The site on the putative protease YdeA posed a mixed chemical problem: aromatic rings and small nonpolar side chains lay beside an aspartate and exposed backbone groups, which are costly to bury without polar partners. Variants of a nanobody were compared at this site. All structures and binding outcomes were computed, and none came from experiment.

Target sequence: MTGTTVHLAVYDTFADWEPGFATAHLNQQGHTVRTVGPTTGPVTTMGGTRVLPDLALDDLRPEDSALLVLTGASLWDTGDTLAPFARTARAFLDAGVPVAAICGATAGLAREGLLDDRVHTGAVSFYLAATGYAGGPHYTDADAVTDAGGPGAGALITAGPTEPVAFAREILGLLGVYGPQKLDAWYRLFHDSDASAYEVLQG

Starting nanobody: QLQLVESGGGLVQAGGSMRLSCAASRNTEYYIVGWHRQAPGKQRELVAKIYLTKTEYADSVKGRFTISRDNTKNTVYLQMNSLKVEDTAVYYCAADDIQTALTYWGQGTQVTVSS

Backbone model:
């Protein structure tokens, strides 16, 4: 039936390869994907594509969203330019709404203290440690990981820079797009190019 | 694209000192910059790395080698003190851009430590 709205944060330099497996499959499977920029003005991706955001960050409310998706970008390493998106992620998690962050976005969450007591992965551990965050004991060397969180907190998905398929697997699972058997088959198909998984996914 | 050029290698006696330079074609402040080395017949190994103010060193060089950066010259240095014959290797500079998952390598500079 009708899905819920997933919000993809977009900003100059965002890594366009990171969200597409998730957003494409969500949009085709009963969810609505909307883009959220710093303003409604166009942004240019890392790959040079121009994206016109559906709404501005100041207009985004956690109660209107099922998930906030944050991608890597060169701007995560440029002062505090993207800090408003990390603060929005705090508001989401505090309201019980999930956040998914990949690559450099995990450093943005680290700087905001959002990884300090959550199980996570992300960019390499040395990169996250350089933020000075307290979350090092909770770092896991995994392609992607979901931390369900405590009572009242939103779930948190984190992933490494080269793991867009694992990132999508966690998102599709969290939002109930596939049950465990079909989700495994989806992952084997898109990550491993295992054509035998296609029959399982179709069934 | 980011280009890296190593310099400062050469012949040095055991116990001596040497400083390697890695000149970059642009600012590498937000790259993980590392020095690696490869001795004949051995695998390339990380020696030291720097990101912002954080540094890490291989156990075999701790206390003897220091990595540092001068962002005004786009240059990363490896100061090597108390050199040993086993430090003989080709030394490579590498810059990892975490956001793009790309690694840029220099061509290497030979360091030879004689007894």
């Amino acid at each position: 039936m009708t899905g819920t709205t997933v919000h993809l944060a977009v900003y100059d330099t965002f890594a366009d390869w990171e969200p597409g497996f998730a957003t494409a499959h969500l949009n085709q499977q009963g969810h609505t994907v909307r883009t959220v920029g710093p303003t409604t003005g166009p942004v240019t991706t890392m790959g040079g594509t121009r994206v016109l955001p559906d709404l501005a960050l100041d207009d985004l409310r956690p109660e209107d969203s099922a998930l906030l998706v944050l991608t890597g970008a060169s701007l995560w390493d440029t002062g505090d330019t993207l800090a408003p998106f990390a603060r929005t992620a705090r508001a989401f998690l505090d309201a019980g709404v999930p956040v998914a962050a990949i690559c450099g976005a995990t450093a943005g969450l680290a700087r905001e203290g959002l990884l300090d007591d959550r199980v996570h992965t992300g960019a390499v551990s040395f990169y996250l440690a350089a933020t000075g965050y307290a979350g090092g004991p909770h770092y896991t060397d995994a392609d992607a990981v979901t931390d369900a969180g405590g009572p009242g907190a939103g779930a948190l998905i984190t992933a490494g820079p080269t793991e867009p398929v694992a990132f999508a697997r966690e998102i599709l699972g969290l939002l109930g797009v596939y049950g465990p058997q079909k989700l495994d088959a989806w992952y084997r198909l898109f990550h491993d190019s295992d054509a035998s998984a296609y029959e399982v996914l179709q069934g | 694209q980011l280009q890296l050029v190593e310099s400062g290698g050469g012949l040095v006696q055991a116990g001596g000192s040497m400083r390697l330079s890695c000149a970059a074609s642009r600012n590498t402040e937000y790259y993980i910059v590392g020095w690696h080395r490869q001795a004949p017949g051995k695998q390339r190994e990380l020696v030291a790395k720097i990101y912002l103010t954080k540094t890490e060193y291989a156990d075999s060089v701790k206390g003897r080698f220091t990595i540092s950066r001068d962002n005004t010259k786009n240059t990363v240095y490896l100061q090597m003190n108390s050199l040993k014959v086993e430090d003989t290797a080709v030394y490579y500079c590498a810059a990892d851009d975490i956001q793009t998952a790309l690694t840029y390598w220099g061509q290497g500079t030979q360091v030879t430590v004689s007894s």

Numbering is sequential along each chain, not by an antibody scheme. Each mutant was made from and compared with the template, the best design at that point, initially the starting nanobody.

## Mutant 1

Our model suggested that tyrosine in place of Ile32, with histidine in place of Tyr51, hindered recognition. Both original residues packed against target Phe126, and Tyr51 also reached target Tyr127 and Ala130 and hydrogen-bonded to target Asp77. The mutant could not be placed reliably, so its contacts were unknown.

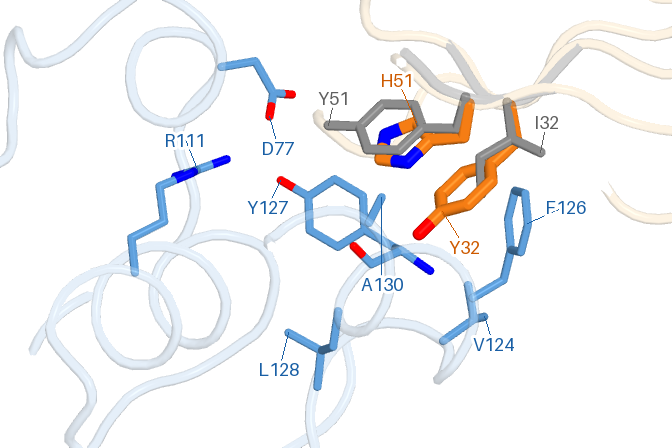
Ile32Tyr and Tyr51His overlaid on the template pose near target Asp77, Phe126 and Tyr127, with old side chains gray, new ones orange and target residues blue. In every panel, a dashed line is a polar contact in that particular model; the description keeps to bonds found in a majority of the models.

## Mutant 2

With tryptophan in place of Lys49 and leucine in place of Ile50, the nanobody was predicted to bind less readily. Lys49 had rested against target Phe126, which Ile50 only grazed. Tryptophan may have crowded that ring, although the new pose was uncertain.

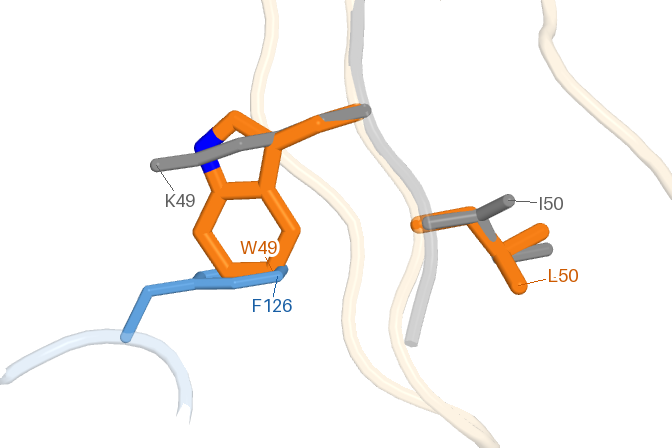
Lys49Trp and Ile50Leu overlaid on the template pose beside target Phe126.

## Mutant 3

Taken together, threonine in place of Tyr30 and valine in place of Gln99 appeared to disfavor predicted binding. Tyr30 had hydrogen-bonded to the backbone of target Asp77, and Gln99 to target Asp77, Tyr127 and the Ala73 backbone. No dependable pose emerged, but a valine side chain cannot form such bonds.

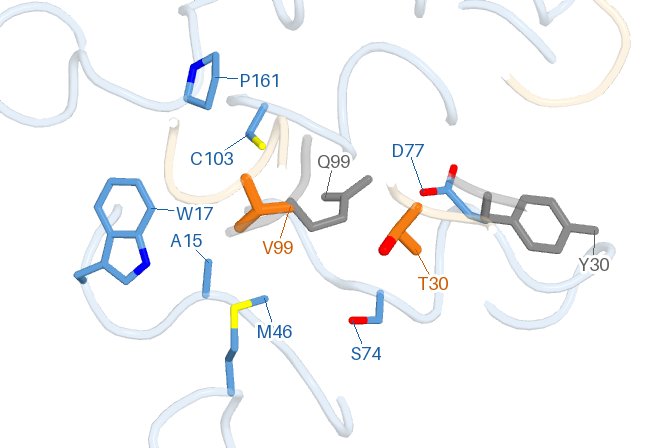
Tyr30Thr and Gln99Val with target Met46, Ser74 and Asp77.

## Mutant 4

Modelling suggested that tyrosine in place of Ile50, with serine in place of Lys54, hindered recognition. Ile50 was peripheral, whereas Lys54 lay across target Phe126, Ala129 and Ala130. The new contacts were unresolved, but serine was possibly too short to cover this nonpolar patch.

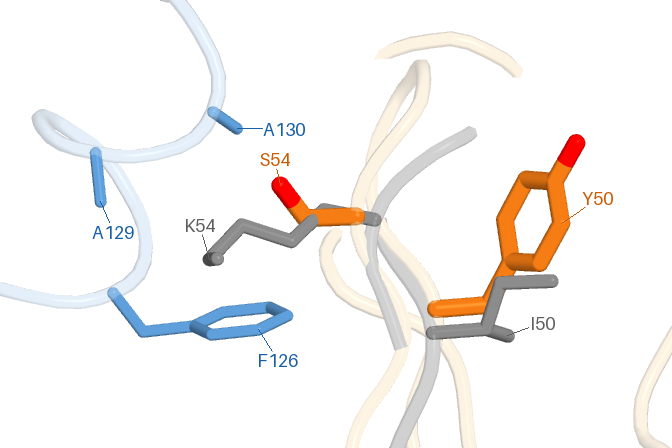
Ile50Tyr and Lys54Ser with target Phe126, Ala129 and Ala130.

## Mutant 5

Given arginine in place of Leu52, the nanobody was expected to bind about as before. Leu52 had no consistent target contact, which may explain the tolerance. The mutant's placement was uncertain, and the template was kept.

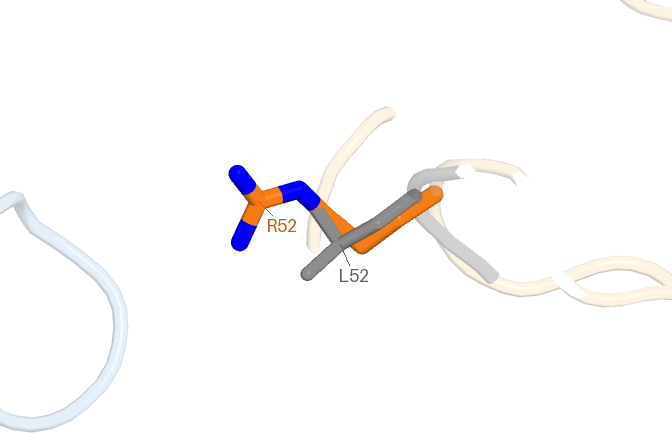
Leu52Arg, with no target residue close enough to draw.

## Mutant 6

Together, leucine in place of Tyr30, tyrosine in place of Ile98 and glycine in place of Thr100 appeared to disfavor modelled binding. The original residues touched target Asp77, Tyr127 and Met46, respectively. With three contacts altered and no reliable pose, the cause remained open.

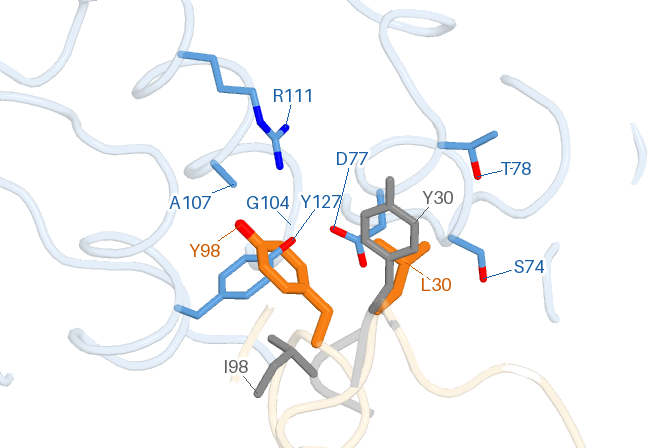
Tyr30Leu and Ile98Tyr overlaid on the template pose near target Asp77 and Tyr127.

## Mutant 7

Our model indicated that tryptophan in place of Gln99, with leucine in place of Thr100, impaired recognition. No clear pose showed whether the contact with target Met46 survived, but a bulky indole seemed unlikely to reproduce glutamine's hydrogen bonds.

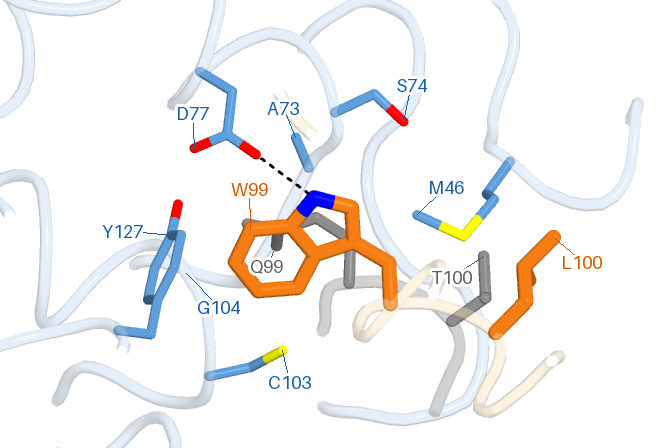
Gln99Trp and Thr100Leu with target Met46, Ala73, Asp77 and Tyr127.

## Mutant 8

With tryptophan in place of Ile50 and leucine in place of Ile98, the nanobody was predicted to bind less readily. Ile98 had leaned on target Tyr127. Altered branching there or added bulk near target Phe126 could have been responsible, but the structure was too uncertain to tell.

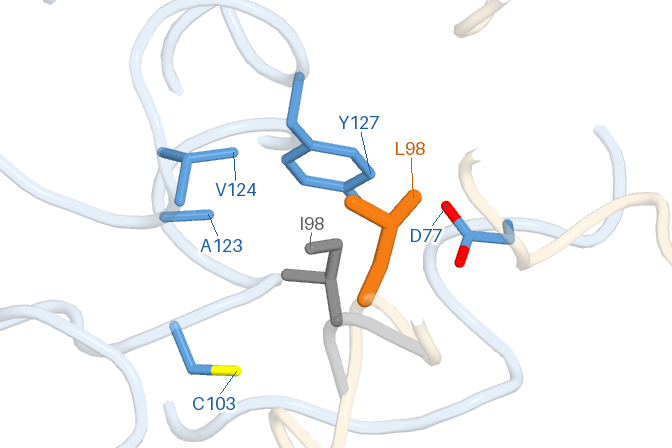
Ile98Leu overlaid on the template pose near target Ala123, Val124 and Tyr127.

## Mutant 9

Taken on its own, methionine in place of Gln99 appeared to disfavor predicted binding. Methionine has similar reach but lacks the amide that bonded to target Ala73, Asp77 and Tyr127. Although the pose was unresolved, this single mutation implied that polarity mattered here.

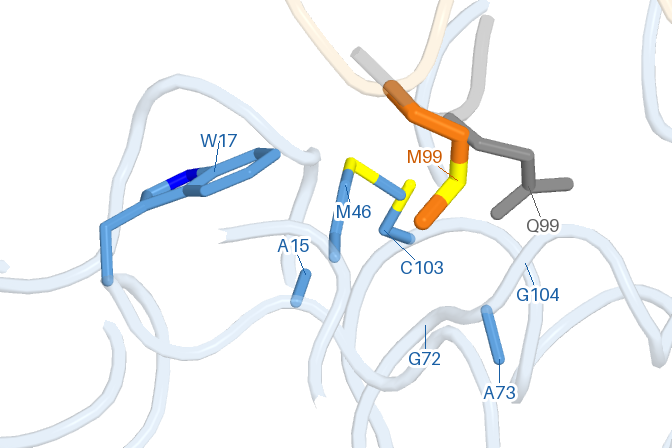
Gln99Met with target Met46, Ala73 and Gly104.

## Mutant 10

The model suggested that arginine in place of Tyr30, valine in place of Glu56 and threonine in place of Gln99 hindered recognition. Tyr30 had contacted target Asp77, and Glu56 target Phe126. Threonine was perhaps too short for glutamine's partners, but no trustworthy pose supported any one explanation.

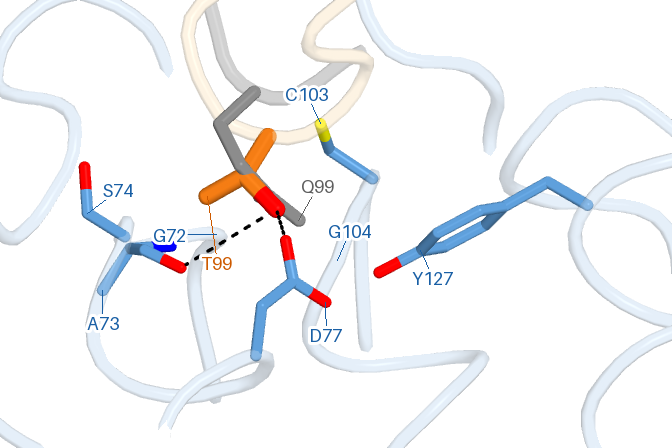
Gln99Thr with target Ala73, Asp77 and Tyr127.

## Mutant 11

Carrying isoleucine in place of Tyr51, leucine in place of Lys54 and glutamate in place of Gln99, the nanobody was predicted to bind far more readily and became the template. Ile51 gave up the hydrogen bond to target Asp77 but still packed against target Phe126, Tyr127 and Ala130. Leu54 covered the same nonpolar patch as lysine, without the charge.

Glu99 kept the bonds to target Tyr127 and the Ala73 backbone and added one to the backbone of target Gly104, although it brought a negative charge close to target Asp77. Elsewhere, Leu52 gained contact with target Ala130, and Ile98 with target Val124. Better nonpolar matching and the added bond were both plausible contributors, but no mutation was isolated.

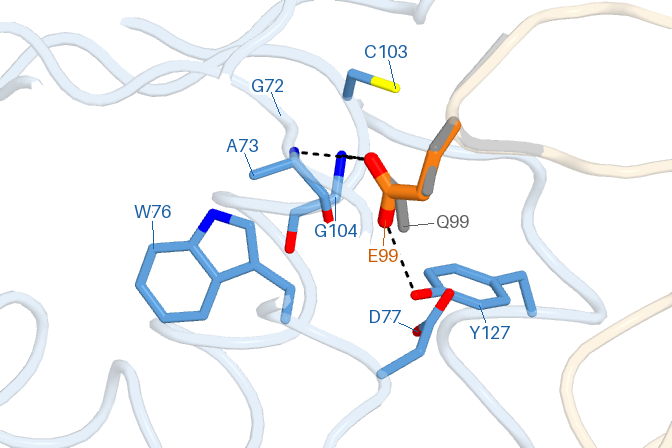
Gln99Glu with target Ala73, Asp77, Gly104 and Tyr127.

## Mutant 12

As a pair, leucine in place of Ile50 and methionine in place of Leu54 appeared to disfavor computed binding strongly. Leu54 had fitted against target Phe126, Ala129 and Ala130, whereas the mutant had no settled pose. Both mutations preserved nonpolar character, suggesting that shape also mattered.

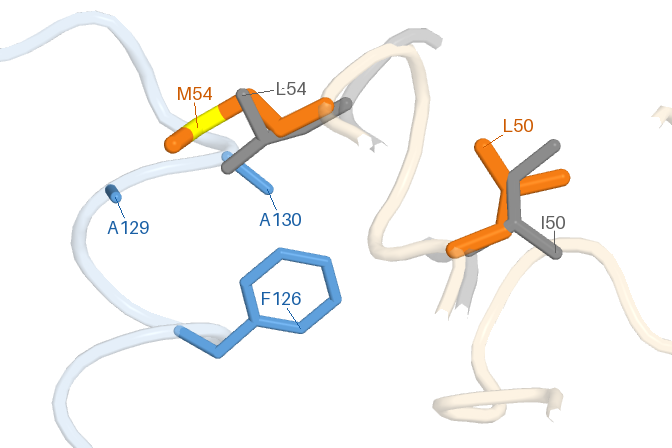
Ile50Leu and Leu54Met overlaid on the template pose near target Phe126, Ala129 and Ala130.

## Mutant 13

Our model suggested that leucine in place of Tyr31, with glutamine in place of Glu99, enhanced recognition, and both were carried forward. Position 31 made no steady target contact before or after. The restored Gln99 retained the bonds to target Ala73, Gly104 and Tyr127 and packed against target Ser74 and Asp77. Relief of charge repulsion was a plausible explanation, although Leu31 could have acted indirectly.

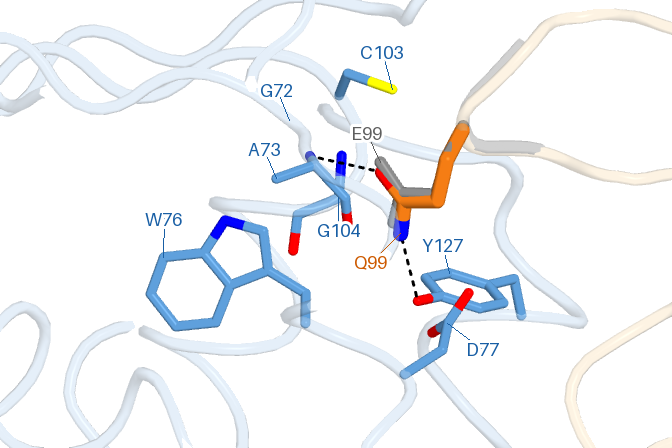
Glu99Gln with target Ala73, Asp77, Gly104 and Tyr127.

## Mutant 14

With phenylalanine in place of Lys49 and leucine in place of Glu56, the nanobody was expected to bind far less readily. Both charged residues had packed against target Phe126. Their replacements could not be located confidently, but greater hydrophobicity around that ring was apparently not enough.

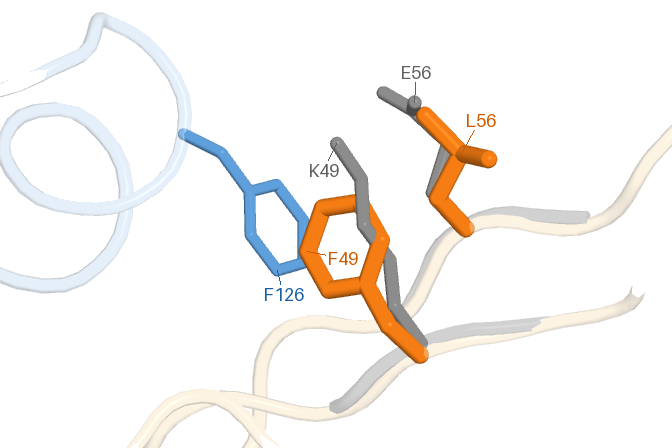
Lys49Phe and Glu56Leu overlaid on the template pose beside target Phe126.

## Mutant 15

In combination, tyrosine in place of Ile32 and isoleucine in place of Thr100 appeared to disfavor predicted binding strongly. Ile32 had touched target Phe126, and Thr100 target Met46. The pose was uncertain, but both mutants carrying Tyr32 lost ground, consistent with crowding beside target Phe126.

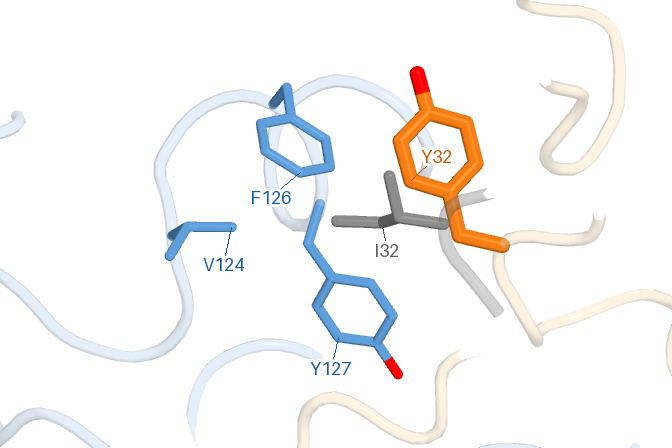
Ile32Tyr with target Val124, Phe126 and Tyr127.

## Mutant 16

Modelling suggested that glutamine in place of Ala101 enhanced recognition, and this mutant became the template. Alanine had only brushed target Thr162, whereas glutamine packed against target Pro161 and Thr162. The longer reach apparently outweighed the loss of the contact between Ile98 and target Val124.

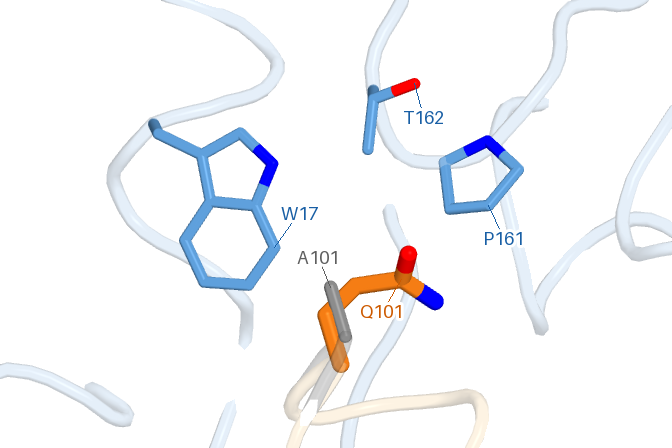
Ala101Gln with target Trp17, Pro161 and Thr162.

## Mutant 17

Given leucine in place of Thr55, the nanobody was predicted to bind far less readily. Thr55 had scarcely reached target Phe126 and the mutant lacked a reliable pose, so the contacts did not explain the loss.

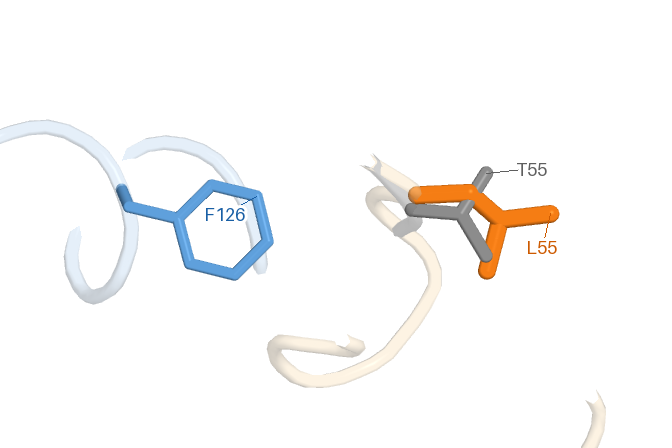
Thr55Leu overlaid on the template pose beside target Phe126.

## Final design and target preferences

Mutant 16 was the best design, with far better predicted binding than the start. It carried Leu31, Ile51, Leu54 and Gln101, with position 99 back at glutamine.

Final sequence: QLQLVESGGGLVQAGGSMRLSCAASRNTEYLIVGWHRQAPGKQRELVAKIILTLTEYADSVKGRFTISRDNTKNTVYLQMNSLKVEDTAVYYCAADDIQTQLTYWGQGTQVTVSS

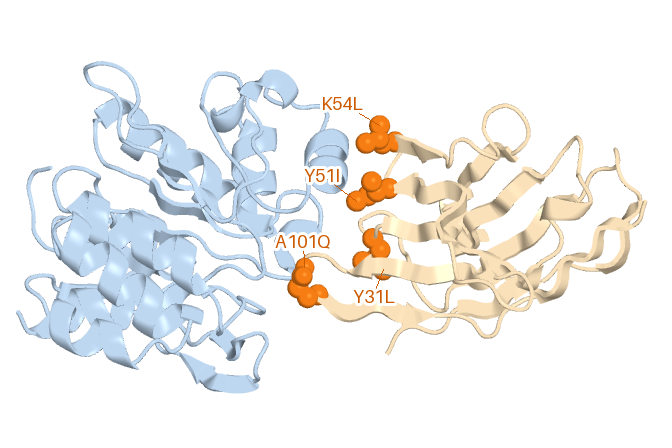
The final complex, with the target pale blue, the nanobody pale orange and side chains differing from the start as orange spheres.

The predictions favored branched aliphatic side chains at nanobody positions 51 and 54, covering the target helix that bears Phe126, Tyr127, Ala129 and Ala130. Nanobody Ile32, Lys49 and Glu56 completed the packing around target Phe126, while Tyr30, Ile98 and Thr100 met target Asp77, Tyr127 and Met46, respectively. In CDR3, they favored a neutral amide at position 99, bonding to the target backbone and Tyr127, and a side chain at 101 long enough to reach target Pro161 and Thr162, as glutamine was.

They argued against nonpolar or short residues at 99 and leucine at 55. Aromatic replacements at 32, 49 and 50 also seemed best avoided, although these were only tested alongside other mutations.